# Fitting a minibinder to a CoA-binding domain protein

Let's begin with a cysteine. It sits in a loop of our target, a CoA-binding domain-containing protein from Methanococcus maripaludis, in a site where oily side chains mingle with charged ones. Facing it is a helical minibinder of 74 residues. Every structure and outcome here is a computer prediction, with no assay behind it.

The target: MNRSNHTNNSNLGKILEGLEIKELINSSKNIAVIGISKNSENPSYFVSKYLIESGFNVYFVNPNYSGEKILNHVVYSNISEIKEKIDIVSIFVNPSRTLKIAKDAVKLGFKAFWFQLETSNKETADYVLKNGFDVVLEKCIMTTNQKFL

The starting binder: ERERRRREEREIERLVRRLRGFSESEMRYVIRHYAQSSGVNREIIEEILRRLGREELIEEFRRFYAEAERRRAQ

Structure prediction before any mutation:
Amino acid sequence: MNRSNHTNNSNLGKILEGLEIKELINSSKNIAVIGISKNSENPSYFVSKYLIESGFNVYFVNPNYSGEKILNHVVYSNISEIKEKIDIVSIFVNPSRTLKIAKDAVKLGFKAFWFQLETSNKETADYVLKNGFDVVLEKCIMTTNQKFL
Amino acid sequence: ERERRRREEREIERLVRRLRGFSESEMRYVIRHYAQSSGVNREIIEEILRRLGREELIEEFRRFYAEAERRRAQ
């Protein structure tokens, strides 16, 4: 037994798998994309284009492009500037930069911190879980959502 | 067995339609995702790539898959 029944861990988040991920996506509307790129061949760009075309409300965050528009969406410098409640914080930045982002994001709350491919950081994931929010590790949200369509 | 193969064929056709028109960059990201995913049948992904006319990506998918398999064996 890895853990006791959920009683002792009711305030901790969990790493989502399988049907839990499906339920997350189906109940989500507002997605923050952290590390949006201007390069259409970058995953942050083409995954975001997919999410927009699929009907999600997408909010871009990248301090390097603050105030610019990418995919006809304004870019914010920090997640805290987004007025809408965010369901999924989707991470496209280098693993070394994810802890600072998580610290800002937990102050606002969300359903899940979603690490895209090659972005996960154990310290960051543990921090998010300890603060009571769920985590998705090393999955493409575009490809995952297409299995549900 | 026939019912399982029929469901498998429907899934392949759906994914082929979904992935048609993806750029090379998009497809590389997608095949890396599938290679890392548990429960994904390697032969199904390779068949999808063949039907898409993207046989050049099969070798790259196999490399990702072998890498993922090594991690699971630990």

That cysteine is the target's C140, and the binder approaches it with helix 2. Binder Y29 lies against target P43, F46, V47, L117 and C140, and hydrogen-bonds to Q116 and the L117 backbone. One turn along, binder H33 rests on target K139, C140 and T143, with a hydrogen bond to the C140 backbone.

Each variant makes two mutations in the running best, initially this starting design.

## Along the face of helix 2

We start with R14D and S25Y, and the predicted grip on the target neither tightens nor loosens appreciably. The new tyrosine keeps the serine's contact with target E41 and adds a hydrogen bond to it, while position 14 gives up a faint touch on the target's tail. The changes may cancel, or both may matter little. We keep the starting design.

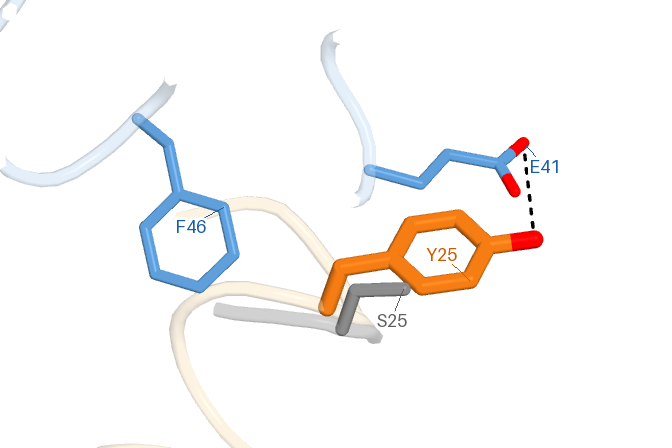
S25Y beside target E41 and F46, with the old side chain in gray, the new one in orange and target residues in blue. Only one of the repeated predictions is pictured each time, with dashes for its possible hydrogen bonds; the text follows the consensus of the predictions, so the two can differ.

Next come H33M and Y34K, whose computed effect on binding is strongly unfavorable. The binder can no longer be placed reliably, so we have no new contacts to read. Methionine lacks the polar ring that bonded to the target's C140 backbone, and lysine replaces an aromatic group that lay on target T143. Either could be responsible.

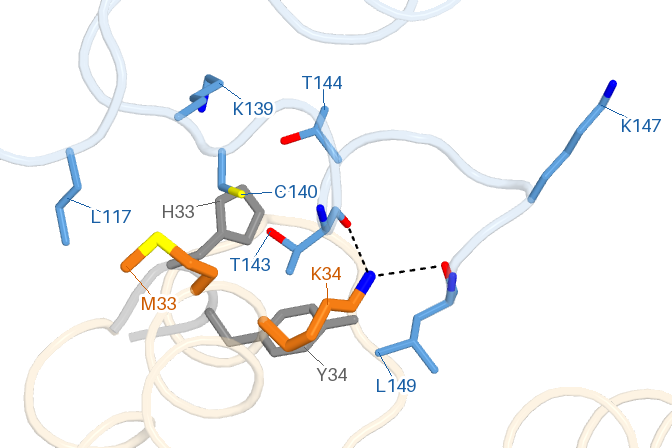
H33M and Y34K with target residues including K139, C140 and T143.

Relative to the running best, S25T with Y29R is predicted to bind worse. The binder docks differently. Threonine still meets target E41, but the arginine reaches only E41 and F46, leaving behind most of the tyrosine's packing and both its hydrogen bonds. A flexible, charged side chain probably suits that largely nonpolar pocket poorly.

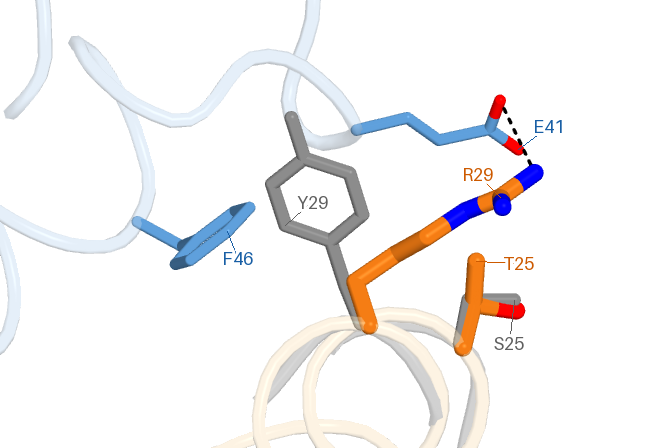
Y29R and S25T near target E41 and F46, with the old binder laid onto the new pose.

The F22L, H33V form of the binder is expected to grip less tightly. Leucine loses the phenylalanine's contact with target M142. Valine sits against target L117 and C140, but its side chain cannot hydrogen-bond. Binder V30 and Q36 pick up some packing, yet Y29 loses target V47 and its bond to the L117 backbone, and Y34 leaves target T143.

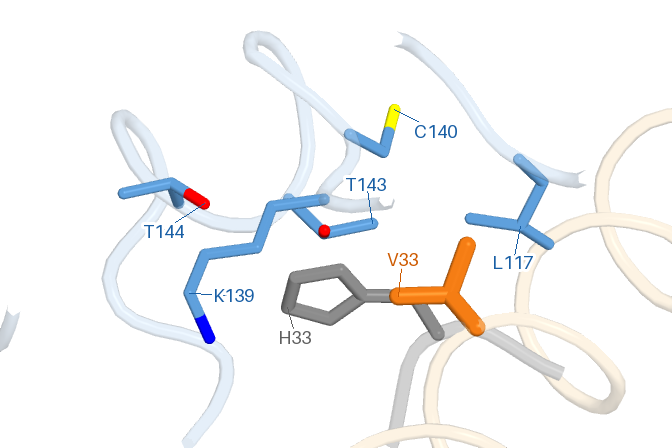
H33V among target L117, K139, C140, T143 and T144.

Now R18Q with H33V versus the running best: weaker, by prediction. Glutamine turns a glancing contact into packing and a backbone hydrogen bond at target Q146, and binder R14 bonds to the target's K147 backbone. But valine, though touching target L117, C140 and T143, again lacks the histidine's bond, and binder Y29 again loses target V47 and L117 contacts. The repetition suggests that H33 helps seat the tyrosine.

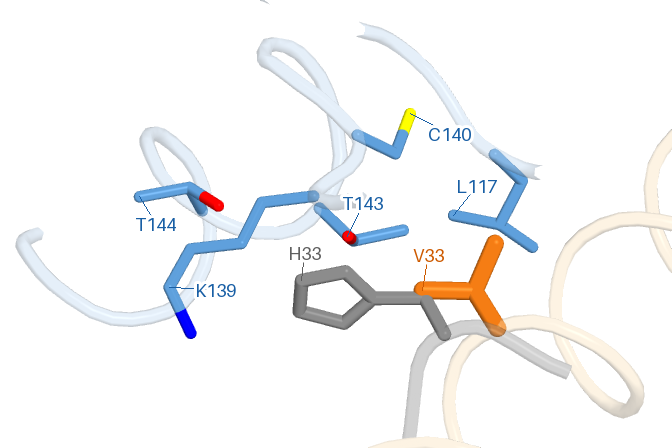
H33V, in the variant that also carries R18Q, near target L117, C140 and T143.

With Y29I and Y34L, the modelled grip loosens. Isoleucine keeps target F46, L117 and C140, but misses P43 and V47 and has no hydroxyl to offer. Leucine trades target T143 for L149, and binder H33 comes away from target K139 and C140, despite gains elsewhere. Hydrophobicity alone seems insufficient here.

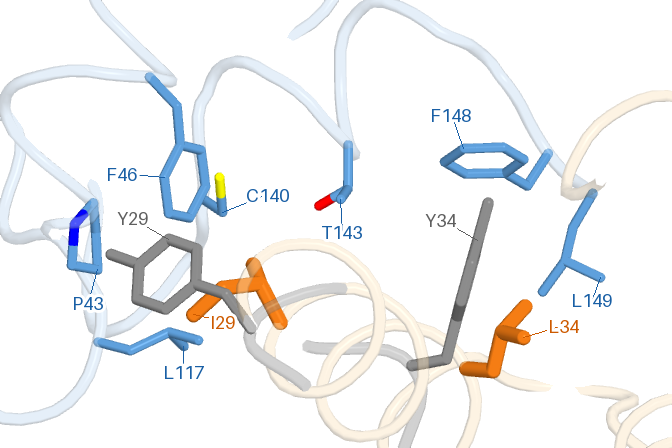
Y29I and Y34L with target residues including F46, L117, C140, T143 and L149.

For L19V with Y29H, the predicted effect is strongly unfavorable. No dependable pose emerges. Binder L19 only grazed target Q146, so suspicion falls on the histidine, whose shorter, more polar side chain may not span the tyrosine's pocket. The valine could also disturb the binder's own packing.

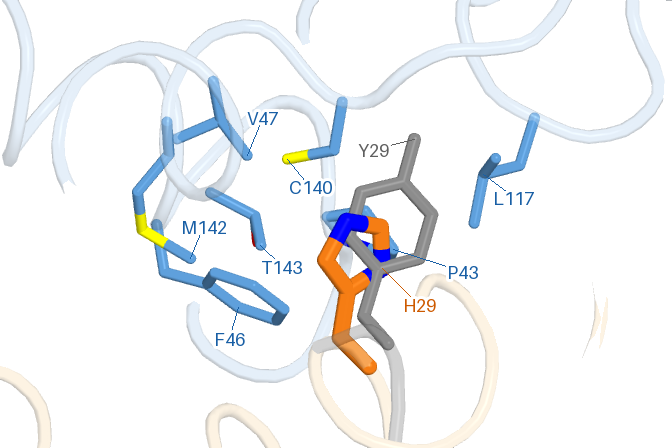
Y29H among target P43, F46, V47, L117 and C140.

## The flanks, at target F46 and E118

Relative to the running best, E26H with Q36D is predicted to bind far worse. The binder's placement becomes uncertain. Binder E26 had rested on target F46, while Q36 lightly brushed target L117 and E138. An aspartate near that glutamate might be repelled, or histidine might fit poorly against F46; we cannot separate the two.

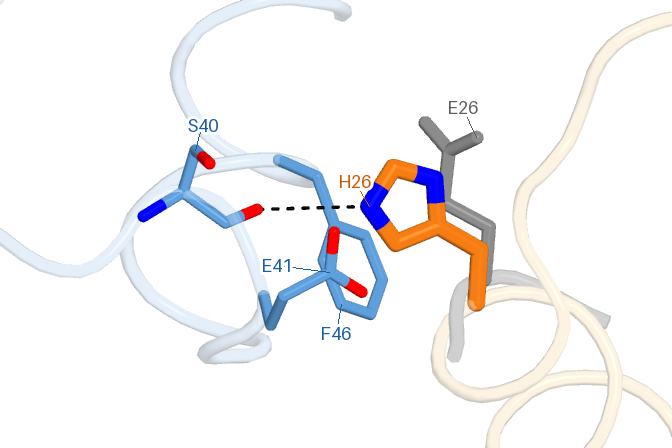
E26H near target S40, E41 and F46.

The S25D, R32L form holds the target less tightly in the model. Aspartate still touches target E41, but now sets one negative charge beside another. Leucine preserves the arginine's packing on target L117 and E118 while losing its salt bridge to E118. Both mutations plausibly clash with the acidic character of these flanks.

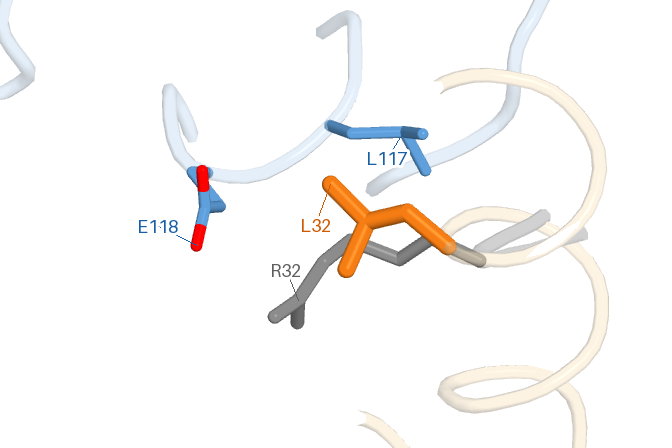
R32L beside target L117 and E118.

L19I with E26N versus the running best: predicted to be much weaker. Again there is no trustworthy pose. Asparagine is shorter than the glutamate that lay on target F46, and is uncharged. Isoleucine replaces a leucine that hardly reached the target, so any harm there may act through the binder's fold.

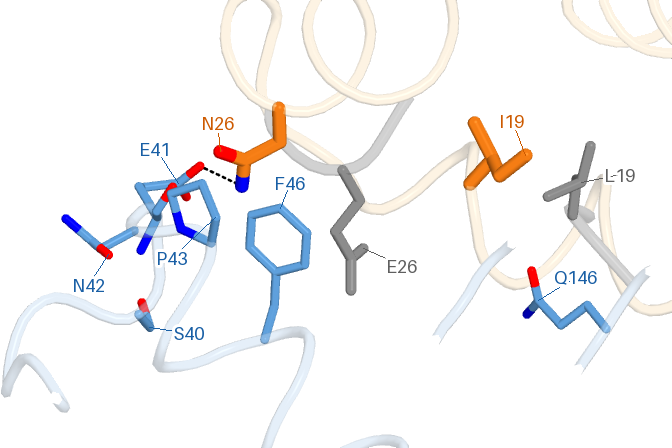
E26N and L19I with target residues including E41, F46 and Q146.

## Around the target's C-terminal stretch

With R18D and F22Y, the predicted grip tightens. Tyrosine keeps the phenylalanine's packing on target M142, and its hydroxyl allows a hydrogen bond to Q146. Aspartate gives up the arginine's faint contacts with target Q146 and L149, and binder R14 comes close to the like-charged target K147. The added bond is an attractive explanation, though neither mutation is tested alone. This becomes the running best.

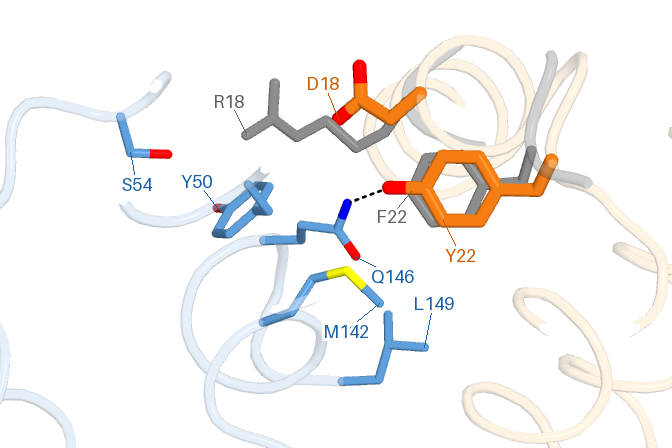
F22Y and R18D with target residues including M142, Q146 and L149.

For L15I with E26I, the computed effect is strongly unfavorable. Position 15 shifts from target L149 to Q146, and the isoleucine at 26 touches target E41 as well as F46. Binder Y34 gains a bond to target Q146, but Y22 loses both M142 and Q146. Simply touching F46 appears not to be enough. We stay with the R18D, F22Y design.

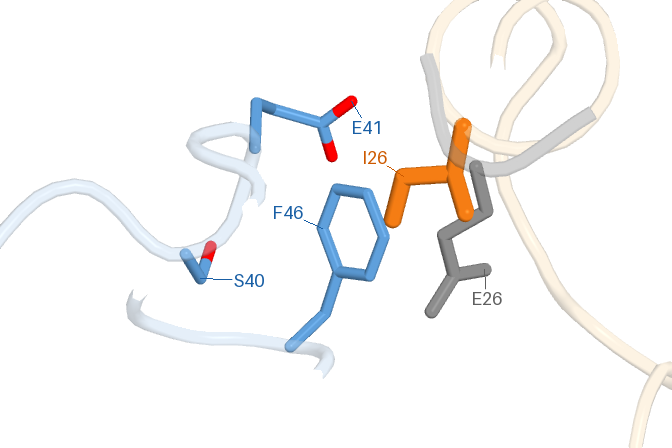
E26I next to target S40, E41 and F46.

Relative to the running best, E11R with V30A is expected to bind far worse. Binder E11 only skimmed target K147, and arginine makes no lasting contact. V30 lightly met target M142 and T143, and alanine retains only T143, where binder H33 swaps packing for a hydrogen bond. These small shifts don't explain so large a drop.

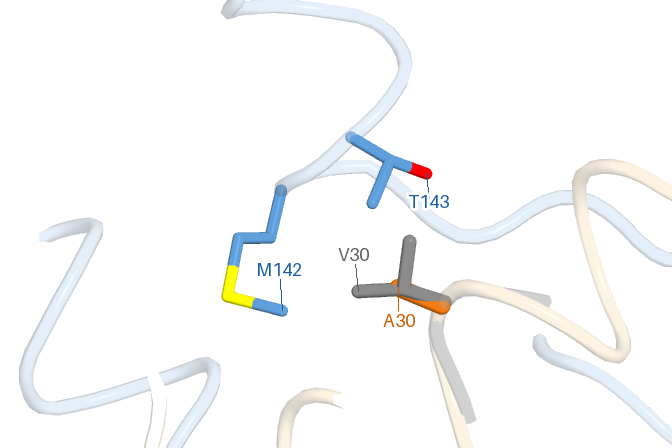
V30A facing target M142 and T143.

The Y34K, Q36R form is predicted to grip much less tightly. Yet arginine replaces a marginal contact with salt bridges to target E118 and E138, and lysine bonds to the target backbone at F148 and L149. What disappears is the tyrosine's packing on target T143 and L149, along with binder H33's packing on T143. Perhaps exposed polar contacts, which compete with water, cannot repay that loss.

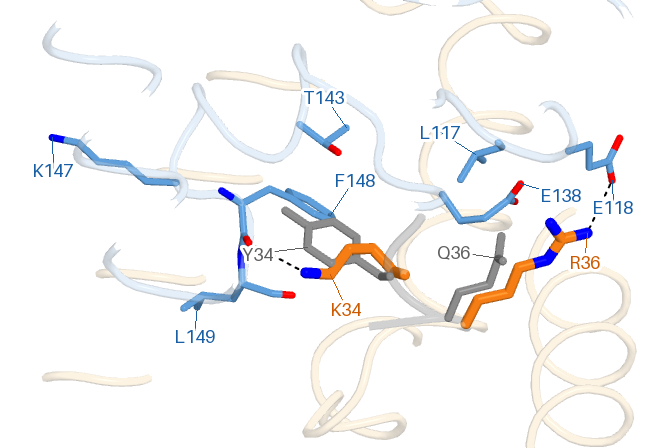
Y34K and Q36R with target residues including E118, E138, T143, F148 and L149.

## Helix 4 and the rim of the site

E59P with E60R versus the running best: stronger, by prediction. Both positions lie in binder helix 4, with no sustained target contact before or after. Binder R14 is no longer close to target K147, but the contacts offer little further explanation. An indirect effect on the binder's shape or charge is possible. We carry both mutations into a new running best.

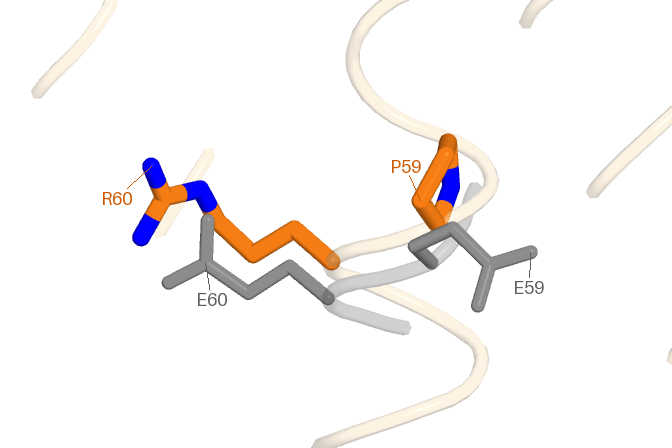
E59P and E60R, with no target residue close enough to be drawn.

With S37D and E55P, the modelled grip is essentially unchanged. The loop serine had no regular partner, and aspartate now forms a salt bridge with target K147. Position 55 stays clear of the target. A bridge at the rim may simply be worth little, and the running best stands.

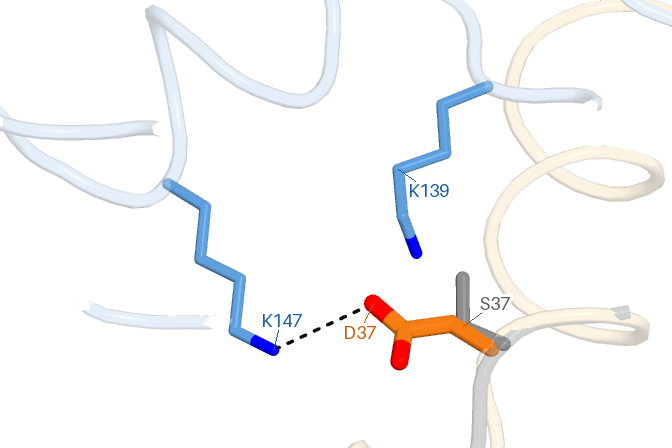
S37D near target K139 and K147.

For E26I with M27L, the predicted effect is strongly unfavorable. The binder finds no convincing pose. Binder M27 had no stable target contact, whereas E26 lay on target F46. Every variant replacing this glutamate fares far worse, suggesting that its shape or charge matters, although each includes a second mutation.

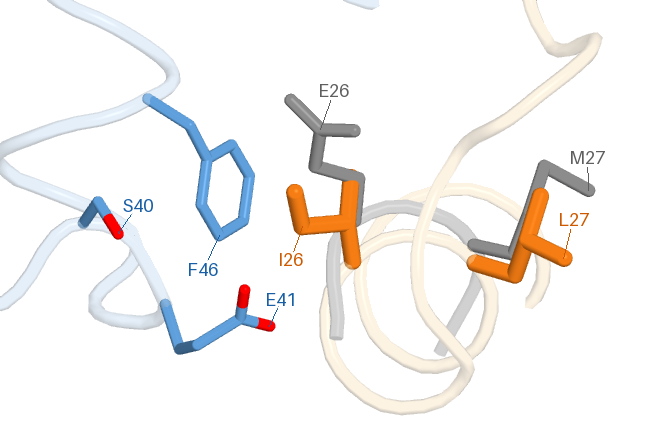
E26I and M27L near target S40, E41 and F46.

## The interface as a whole

The overall best design carries R18D, F22Y, E59P and E60R. It is predicted to bind better than the start, with a confidently modelled interface.

Its sequence: ERERRRREEREIERLVRDLRGYSESEMRYVIRHYAQSSGVNREIIEEILRRLGREELIPRFRRFYAEAERRRAQ

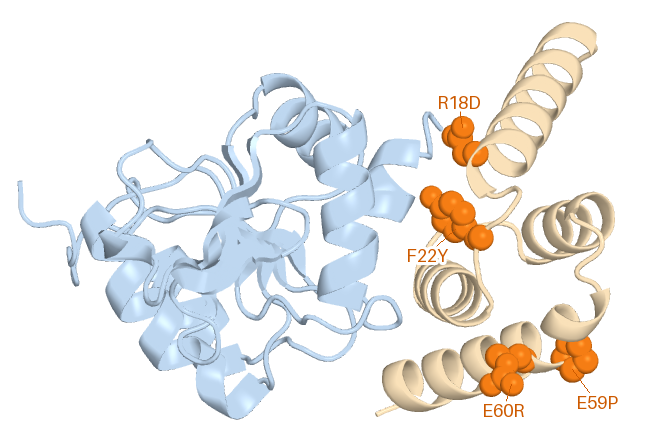
The whole final complex, with the target in pale blue, the binder in pale orange and the side chains that differ from the start as orange spheres.

So what does this target want? Remembering that the mutations come in pairs, the predictions favor a tyrosine at binder position 29, filling the pocket of target P43, F46, V47, L117 and C140 while bonding to Q116 and the L117 backbone. Beside it, they favor histidine at 33, bonded to the target's C140 backbone.

Around that center, they favor glutamate at 26 against target F46, arginine at 32 paired with E118, tyrosine at 34 on T143, and tyrosine at 22 linking M142 and Q146. Binder position 25 appears to tolerate serine or tyrosine.

They argue against replacing the rings at 29, 33 and 34, substituting E26, or putting an acid beside target E41. Extra polar contacts at the rim bring no predicted gain in these variants, so the designs they favor keep the central packing and hydrogen bonds intact.